# Reading a Binder Interface: A Minibinder Against an ArpU-Family Regulator

The target is a phage transcriptional regulator of the ArpU family from *Limosilactobacillus equigenerosi*, possibly one domain of it. The binder is a 93-residue minibinder.

Target sequence: MEFLDGQQIDERGTAHNVDLFLTKDLEKALRFSGESRDGISSPQWSFEPSGGGYGNSQERRMGKVVTASNMVKAITDTIRNCDELNSKILFQCYIDEMKDWQVATKLGYTKEHFSRQIKRSALVEFADRYEVYGRFYHVYEDLHVYLA
Starting binder sequence: MKKKVKLEIEMEDEDGNKYRKRIFVPNVKEPKISEIVSSARKNRLSLLPFLAAPTARIQIQSFIKFVGKNAKMRVKIEGEEWEEVKIPEELLQ

Co-folded model of the target and the binder:
Amino acid sequence: MEFLDGQQIDERGTAHNVDLFLTKDLEKALRFSGESRDGISSPQWSFEPSGGGYGNSQERRMGKVVTASNMVKAITDTIRNCDELNSKILFQCYIDEMKDWQVATKLGYTKEHFSRQIKRSALVEFADRYEVYGRFYHVYEDLHVYLA
Amino acid sequence: MKKKVKLEIEMEDEDGNKYRKRIFVPNVKEPKISEIVSSARKNRLSLLPFLAAPTARIQIQSFIKFVGKNAKMRVKIEGEEWEEVKIPEELLQ
Repeated sequence: MEFLDGQQIDERGTAHNVDLFLTKDLEKALRFSGESRDGISSPQWSFEPSGGGYGNSQERRMGKVVTASNMVKAITDTIRNCDELNSKILFQCYIDEMKDWQVATKLGYTKEHFSRQIKRSALVEFADRYEVYGRFYHVYEDLHVYLA
Repeated sequence: MKKKVKLEIEMEDEDGNKYRKRIFVPNVKEPKISEIVSSARKNRLSLLPFLAAPTARIQIQSFIKFVGKNAKMRVKIEGEEWEEVKIPEELLQ
């Protein structure tokens, strides 16, 4: 499926970028916001995250802490709102930090099928949905790679 | 309301495959970005080192790693023309 502007997505490149976003950018966001992955998995997840739910209007221009907290929220909301299977895959791979082979085994996939198709599809869905939550939290980045 | 400006990066690998990445930067009216762009062009400097600023750096590095460090690169700020650039060494990590 093409986007409204007619550009075709390269799914392999998009999945590569999302994988690095969810490993490098999420890790940085957690460090700068003072949050941890345990906080994402805790019952506190069903409530507004503490300590970062409000900031004065000037923090977005200068404060890395508010931006980092908003990125964590955007990422977690995006994962939460993916299709059920893909939400589980993304949570297990990037929040629980399970190895790909562990997740594949747990879900009943071969390693190659999981890597080439199942996980790739989950990563592409993340990129597709991230615009809504990234814009809501003012941290949107376009994670797609396009064919030129 | 603030609007973000689209930056496009196009890379062509050694096999001729072309890929594009979109980066959204603070709008042109933001003094910092507008001043950086204006200064870079006045002094004939490449825009890419300025685009490697913190918010876009990881996304650009990821894209370069995906396409390959030997690829040709050009960049375009919305409303401007494409500019061929060399990949800055600091983005090859």

The site combines two surfaces of the target: helical residues between Arg12 and Lys28, and a loop running from Tyr140 to Ala148. The binder's second strand lies along the loop. There, Lys18 and Arg20 form backbone hydrogen bonds with the target's Ala148 and Tyr146, while Tyr19, Arg22 and Phe24 add side-chain contacts. The binder's second helix, including Ile58, Ser62 and Phe66, covers the target's helical face.

Nobody has measured binding here; every structure and every effect described is a model's prediction. Each design is compared with the parent, meaning the best design so far.

## 1. Glu10Arg

Tighter or looser binding after Glu10Arg, on the binder's first strand?

Much looser, according to the prediction, so the parent stays. Glu10 only grazes the target's Ala148, and with arginine the model no longer places the binder reliably. The mutation swaps a negative side chain for a longer, positive one, but so light a contact doesn't explain so large a loss.

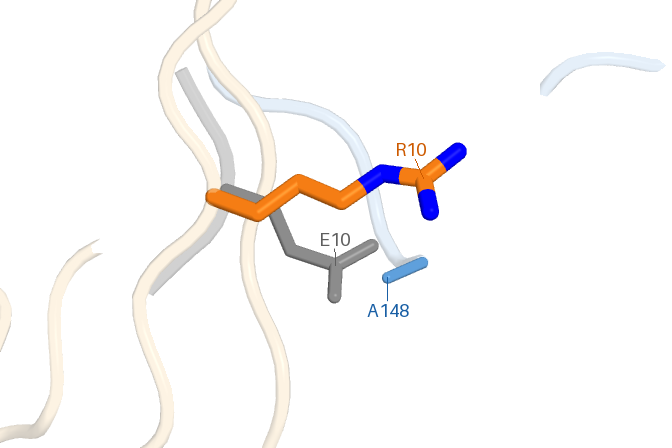
Glu10Arg in close-up, with the old side chain in gray, the new one in orange and the target's Ala148 in blue. Each close-up shows one of several predicted models, with close polar atoms joined by dashes; a bond that most other predictions lack is treated as absent in the text.

## 2. Glu30Asp

Identify the impact of Glu30Asp, in a binder loop, on the binding strength of this binder.

Predicted binding strength increases, and this design becomes the parent. Neither side chain has a steady contact with the target; aspartate simply keeps the negative charge on a shorter side chain. The changes appear elsewhere: the binder's Lys21 gains a hydrogen bond to the backbone of the target's His144, and Thr55 reaches the target's Met71 and Glu141. How residue 30 would cause this is not clear from the contacts.

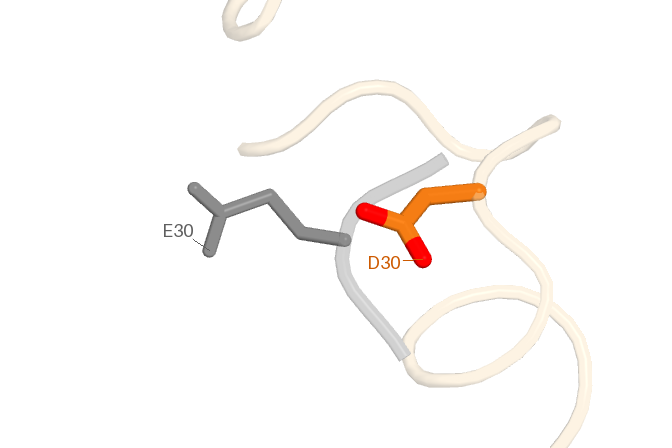
Glu30Asp, with the old binder laid onto the new pose and no target residue close enough to be drawn.

## 3. Asn43Asp

If Asn43Asp went into the binder's first helix, would the complex with the target be more or less stable?

About equally stable, by prediction, and the parent is kept. Residue 43 has no steady contact with the target before or after. The binder's Ser62 does lose its contact with the target's Leu20, with little apparent cost. A new negative charge this far from the interface probably has little to act on.

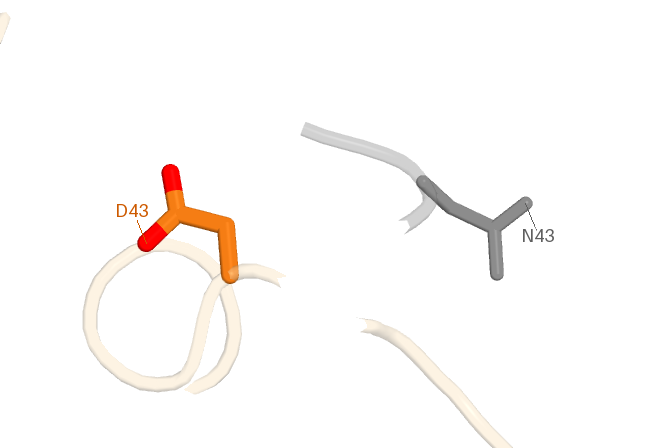
Asn43Asp, with the old binder laid onto the new pose and no target residue close enough to be drawn.

## 4. Arg20Lys/Phe24Leu/Gln59Met/Phe66Lys

Tighter or looser binding after these four mutations, two on the binder's second strand and two on its second helix?

Much looser, the model predicts, with no dependable placement of the binder; the parent stays. In the parent, Arg20 pairs through its backbone with the target's Tyr146 and touches Ala148, Phe24 rests against Tyr140, Gln59 meets Leu143, and Phe66 covers Arg12, Gly13 and His16. Losing two aromatic rings may contribute, but the mutations came together and none can be singled out.

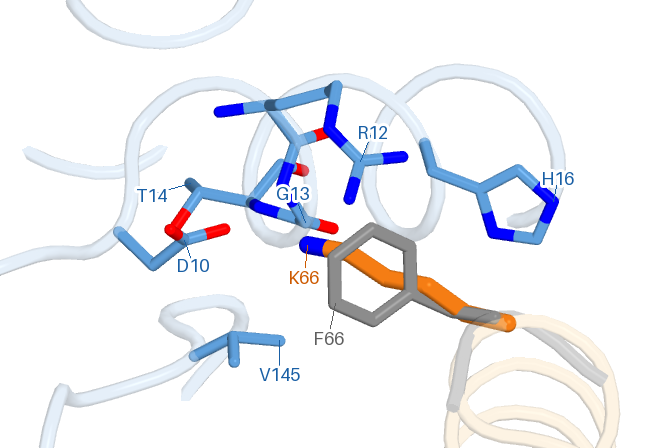
Phe66Lys from this design, laid onto the earlier design's pose near the target's Arg12, Gly13 and His16.

## 5. Arg20Lys/Lys21Tyr/Phe24Tyr/Phe66Tyr

Identify the impact of these four mutations on the binding strength of this binder.

Predicted binding strength decreases, so the parent remains. Lys20 keeps the backbone pairing with the target's Tyr146 but loses Ala148. Tyr21 still bonds to the backbone of Asp142 and now touches Leu143 and His144. Tyr24 stays against Tyr140. Tyr66 keeps the contacts of Phe66 and adds hydrogen bonds to Asp10, Arg12 and the backbone of Gly13. Elsewhere, the binder's Thr55 loses its bond to Glu141, and Ile58 its contact with Asp25. Extra polar contacts evidently don't guarantee a better prediction, though the group hides which mutation costs most.

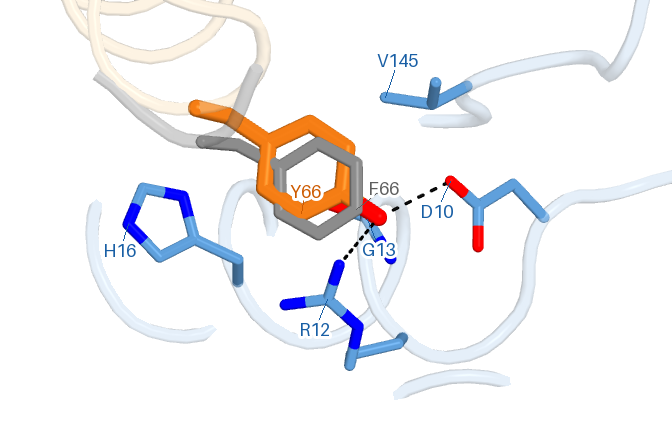
Phe66Tyr from this design, beside the target's Asp10, Arg12, Gly13 and His16.

## 6. Phe66His

If Phe66His went into the binder's second helix, would the complex with the target be more or less stable?

Less stable, by prediction, and the parent stays. Phe66 lies against the target's Arg12, Gly13 and His16. His66 keeps the first two, gains a contact and a hydrogen bond with Asp10, and gives up His16. Being smaller and more polar, histidine may not make up for the lost phenylalanine surface. This time the mutation stands alone, so the loss belongs to it.

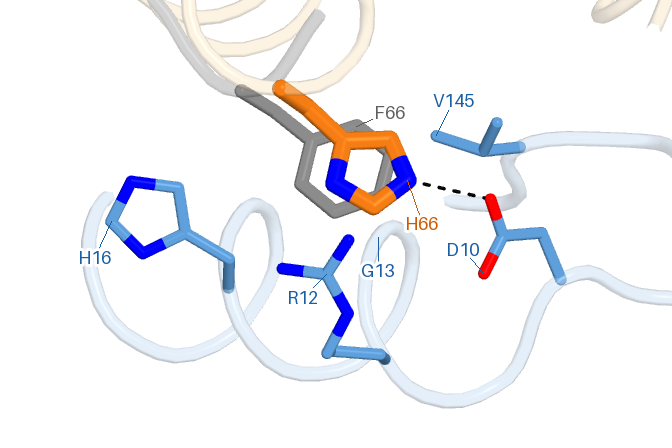
Phe66His in close-up, with the target's Asp10, Arg12, Gly13 and His16.

## 7. Glu10Phe

Tighter or looser binding after Glu10Phe, back on the first strand?

Looser again, and by a wide margin in the prediction; the parent is unchanged. Glu10 rests against the target's Ala148 in this parent, and with phenylalanine the modelled placement becomes unreliable. A bulky aromatic ring may fit poorly here, although a single contact with a small residue can't fully account for the drop.

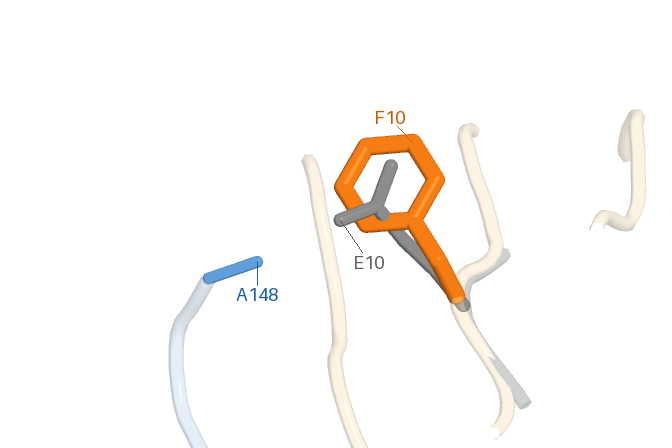
Glu10Phe, laid onto the earlier design's pose, with the target's Ala148.

## 8. Ala56Ser

Identify the impact of Ala56Ser, on the second helix, on the binding strength of this binder.

Predicted binding strength is essentially unaffected, and the parent is kept. Ala56 just brushes the target's Glu141, whereas Ser56 forms a hydrogen bond with it, and the neighboring Thr55 also moves against Glu141. Meanwhile, the binder's Lys21 loses its bond to the backbone of His144, and Ser62 its contact with Leu20. The gains and losses may simply cancel.

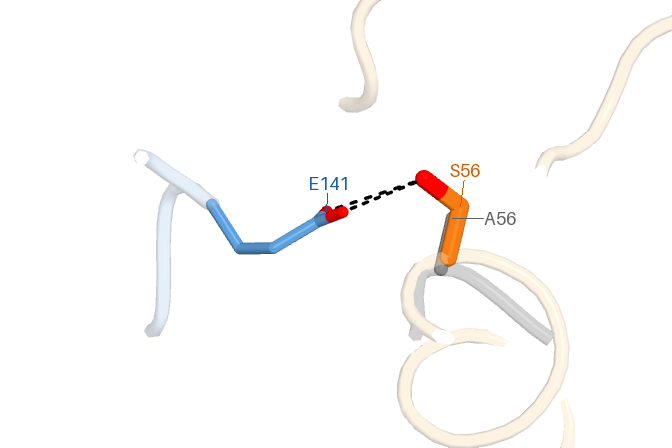
Ala56Ser in close-up, with the target's Glu141.

## 9. Arg20Trp

If Arg20Trp went into the binder's second strand, would the complex with the target be more or less stable?

Far less stable, by prediction, so the parent stays. Arg20 pairs through its backbone with the target's Tyr146 and lies against Ala148; with tryptophan, no trustworthy placement remains. The likely problem is size, since a very large, rigid ring system may not fit beside these residues.

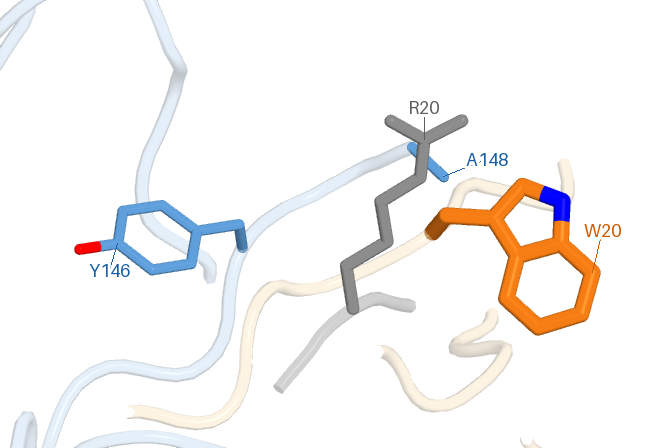
Arg20Trp, laid onto the earlier design's pose, with the target's Tyr146 and Ala148.

## 10. Asn17Lys

Tighter or looser binding after Asn17Lys, at the start of the second strand?

Tighter, the model predicts, and this design becomes the parent. Asn17 has no steady contact, while Lys17 lightly touches the target's Asp10 and Leu147. A positive charge near Asp10 may be mildly attractive. The improvement comes despite losses elsewhere: the binder's Glu10 leaves Ala148, and Arg22 loses its salt bridge with Asp5.

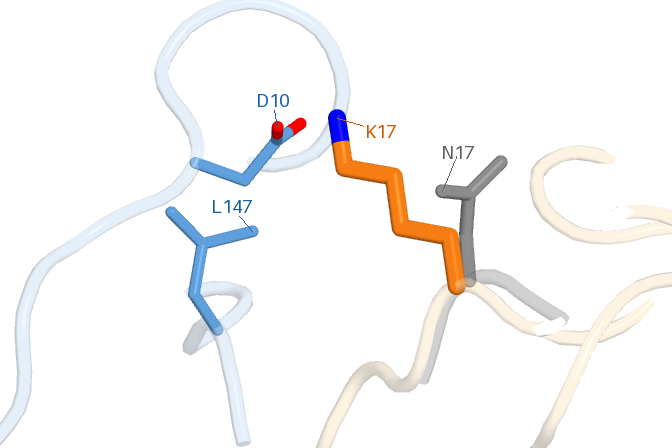
Asn17Lys in close-up, with the target's Asp10 and Leu147.

## 11. Glu8Asp

Identify the impact of Glu8Asp, on the first strand, on the binding strength of this binder.

Predicted binding strength hardly changes, and the parent is kept. Neither side chain contacts the target steadily, and the charge is the same. The binder's Arg22 loses its contact with the target's Tyr146, yet the prediction barely moves. So conservative a change away from the interface would be expected to matter little.

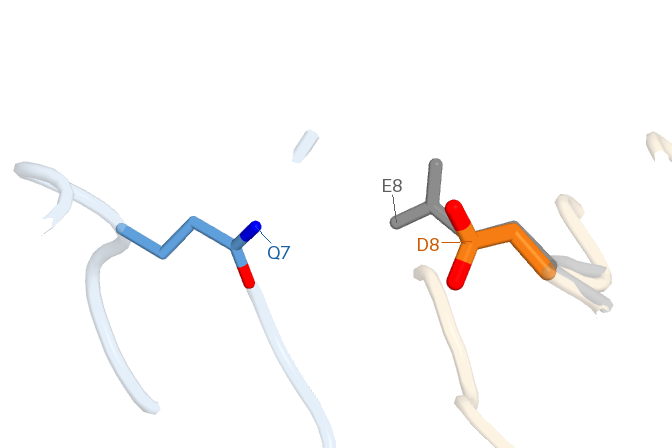
Glu8Asp in close-up, with the target's Gln7.

## 12. Lys6Glu/Arg20Ile/Phe63Leu/Phe66Arg

If these four mutations went into the binder, would the complex with the target be more or less stable?

More stable, by prediction, and all four carry forward in the new parent. Residue 6 has no steady contact either way. Ile20 keeps the backbone pairing with the target's Tyr146 and the contact with Ala148, and adds side-chain contact with Tyr146. Leu63 only grazes Val145, which Phe63 had covered. Arg66 gives up Gly13 and His16 but forms a salt bridge with Asp10, despite sitting close to the like-charged Arg12. Elsewhere, the binder's Thr55 trades Glu141 for Phe21 and Asp25. The new salt bridge may help, but the four mutations can't be separated.

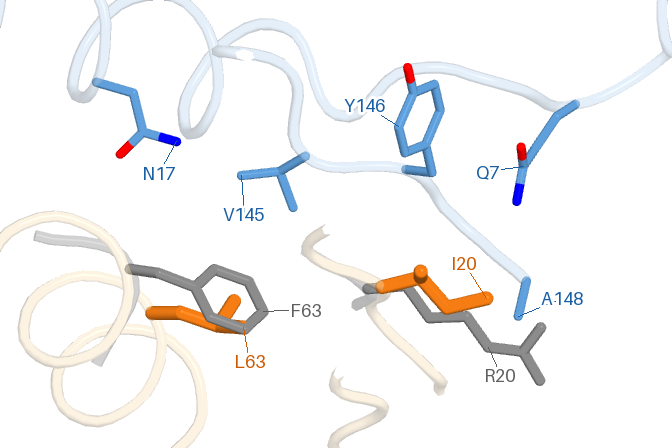
Arg20Ile and Phe63Leu from this design, with the target's Val145, Tyr146 and Ala148.

## 13. Ile20His/Arg22Ala/Lys32Pro/Leu63Gln

Tighter or looser binding after these four mutations?

Much looser, by prediction, with the binder no longer placed reliably; the parent stays. Ile20 contacts the target's Tyr146 and Ala148, Arg22 hydrogen-bonds to Gln7 and lies against Tyr146, and Leu63 grazes Val145. Lys32, in a loop, has no steady contact. Alanine is too short and nonpolar to replace Arg22's hydrogen bond, which may be part of the loss.

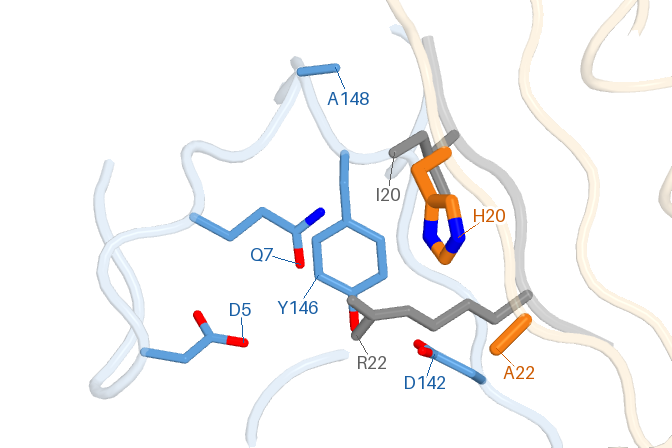
Ile20His and Arg22Ala, laid onto the earlier design's pose, with the target's Gln7, Tyr146 and Ala148.

## 14. Ile20Lys/Arg22Glu/Gln59Pro/Val67Ala

Identify the impact of these four mutations on the binding strength of this binder.

Predicted binding strength falls sharply, no reliable placement survives, and the parent stays. The design alters Ile20 and Arg22, with the contacts just described, and Gln59, which touches the target's Asn17. Val67 has no steady contact. Proline tends to disrupt helices, so Gln59Pro is a plausible contributor, but not a proven one.

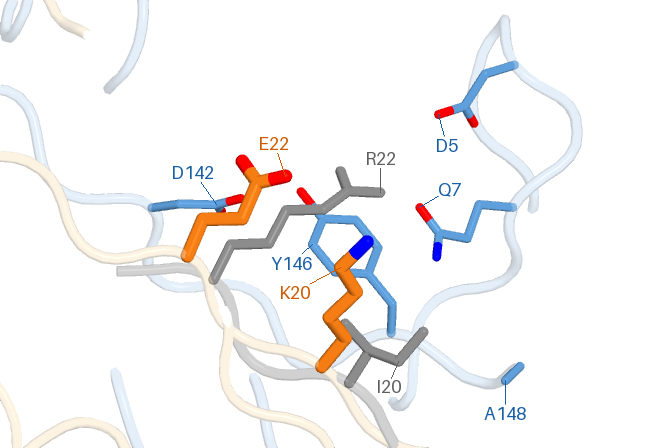
Ile20Lys and Arg22Glu, laid onto the earlier design's pose, with the target's Gln7, Tyr146 and Ala148.

## 15. Pro26Asp

If Pro26Asp went into the end of the second strand, would the complex with the target be more or less stable?

Less stable, by prediction, and the parent is kept. Residue 26 has no steady contact before or after. The binder's Lys17 and Phe24 even gain contacts, with the target's Leu147 and Asp142, while Thr55 swaps Phe21 for Lys24. The contacts don't explain the loss.

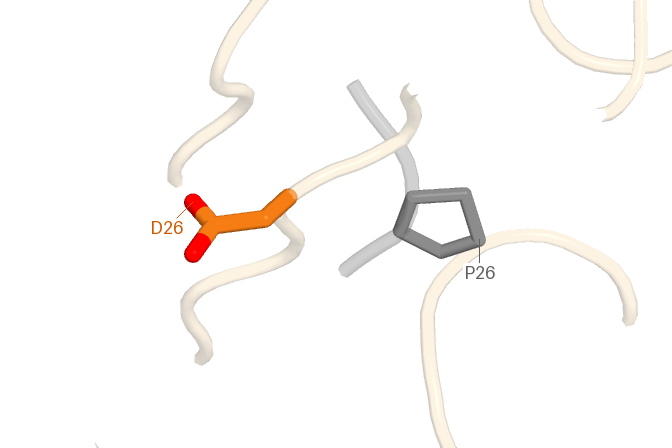
Pro26Asp, with the old binder laid onto the new pose and no target residue close enough to be drawn.

## 16. Tyr19His/Phe24Tyr/Lys32Arg/Ile58Gln

Tighter or looser binding after these four mutations?

Looser by a large margin, the model predicts, with the binder's placement lost; the parent stays. Tyr19 covers the target's Asp10, Val145 and Leu147, Phe24 lies against Tyr140 and Glu141, and Ile58 meets Leu20. Lys32 has no steady contact. Placing polar glutamine against Leu20 may hurt, but the mutations are not separated.

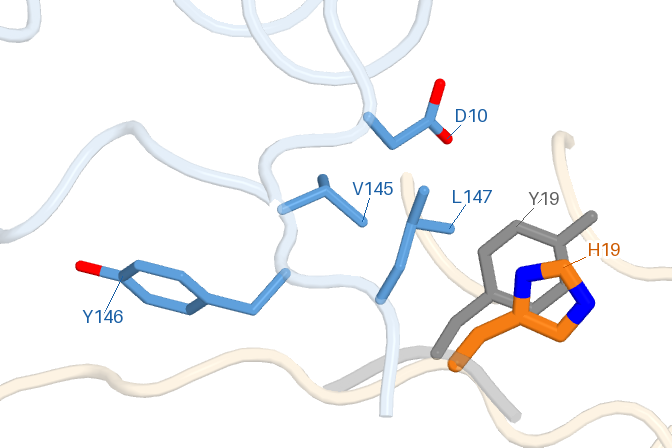
Tyr19His, laid onto the earlier design's pose, with the target's Asp10, Val145 and Leu147.

## 17. Phe24Gln/Thr55Val/Ile58Met/Arg66Pro

Identify the impact of these four mutations on the binding strength of this binder.

Predicted binding strength drops steeply, again without a dependable placement, and the parent stands. Phe24 and Ile58 have the contacts just described, Thr55 touches the target's Phe21 and hydrogen-bonds to Asp25, and Arg66 holds the salt bridge with Asp10. Proline cannot form that bridge, one possible reason among several.

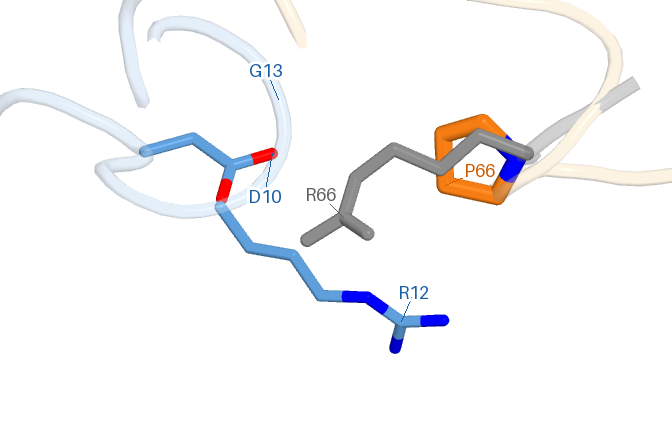
Arg66Pro, laid onto the earlier design's pose, with the target's Asp10, Arg12 and Gly13.

## The final design

The best design is the parent from design 12, which combines Glu30Asp, Asn17Lys and Lys6Glu/Arg20Ile/Phe63Leu/Phe66Arg. It is predicted to bind far better than the starting binder.

Final binder sequence: MKKKVELEIEMEDEDGKKYIKRIFVPNVKDPKISEIVSSARKNRLSLLPFLAAPTARIQIQSLIKRVGKNAKMRVKIEGEEWEEVKIPEELLQ

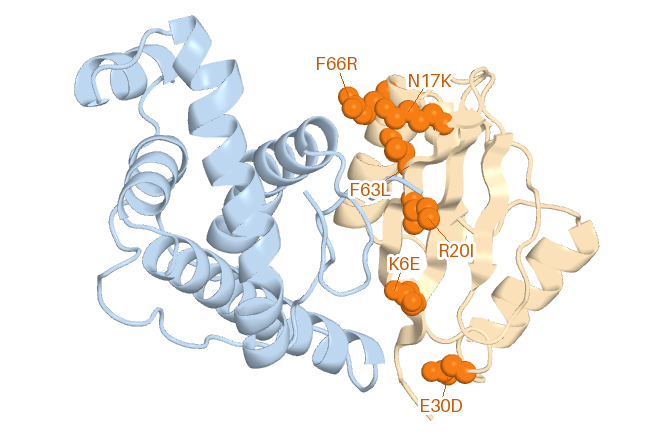
The whole final complex, with the target in pale blue, the binder in pale orange and the side chains that differ from the start as orange spheres.

## What this target wants from a binder

The predictions favor a second strand that runs along the target's loop, with Lys18 and residue 20 pairing through their backbones with Ala148 and Tyr146. At position 20, isoleucine appears in the best design, whereas tryptophan alone is strongly disfavored; lysine and histidine appear only in groups that fared worse. Tyr19, Arg22 and Phe24 are best kept: every group that changed one of them lost ground, though none of these changes was tested alone.

On the second helix, the modelled interface uses Ile58 against Leu20, Thr55 near Phe21 and Asp25, and Gln59 beside Asn17. At position 66, a positive side chain that can reach Asp10 looks promising, but lysine there sat in a failing group, and arginine's benefit was never isolated. Histidine alone is disfavored. Proline in this helix is a poor bet, appearing only in groups that collapsed.

Away from the main contacts, the predictions favor Lys17 near Asp10 and aspartate at position 30. They advise against arginine or phenylalanine at position 10 and aspartate at position 26, even though the contacts don't fully show why.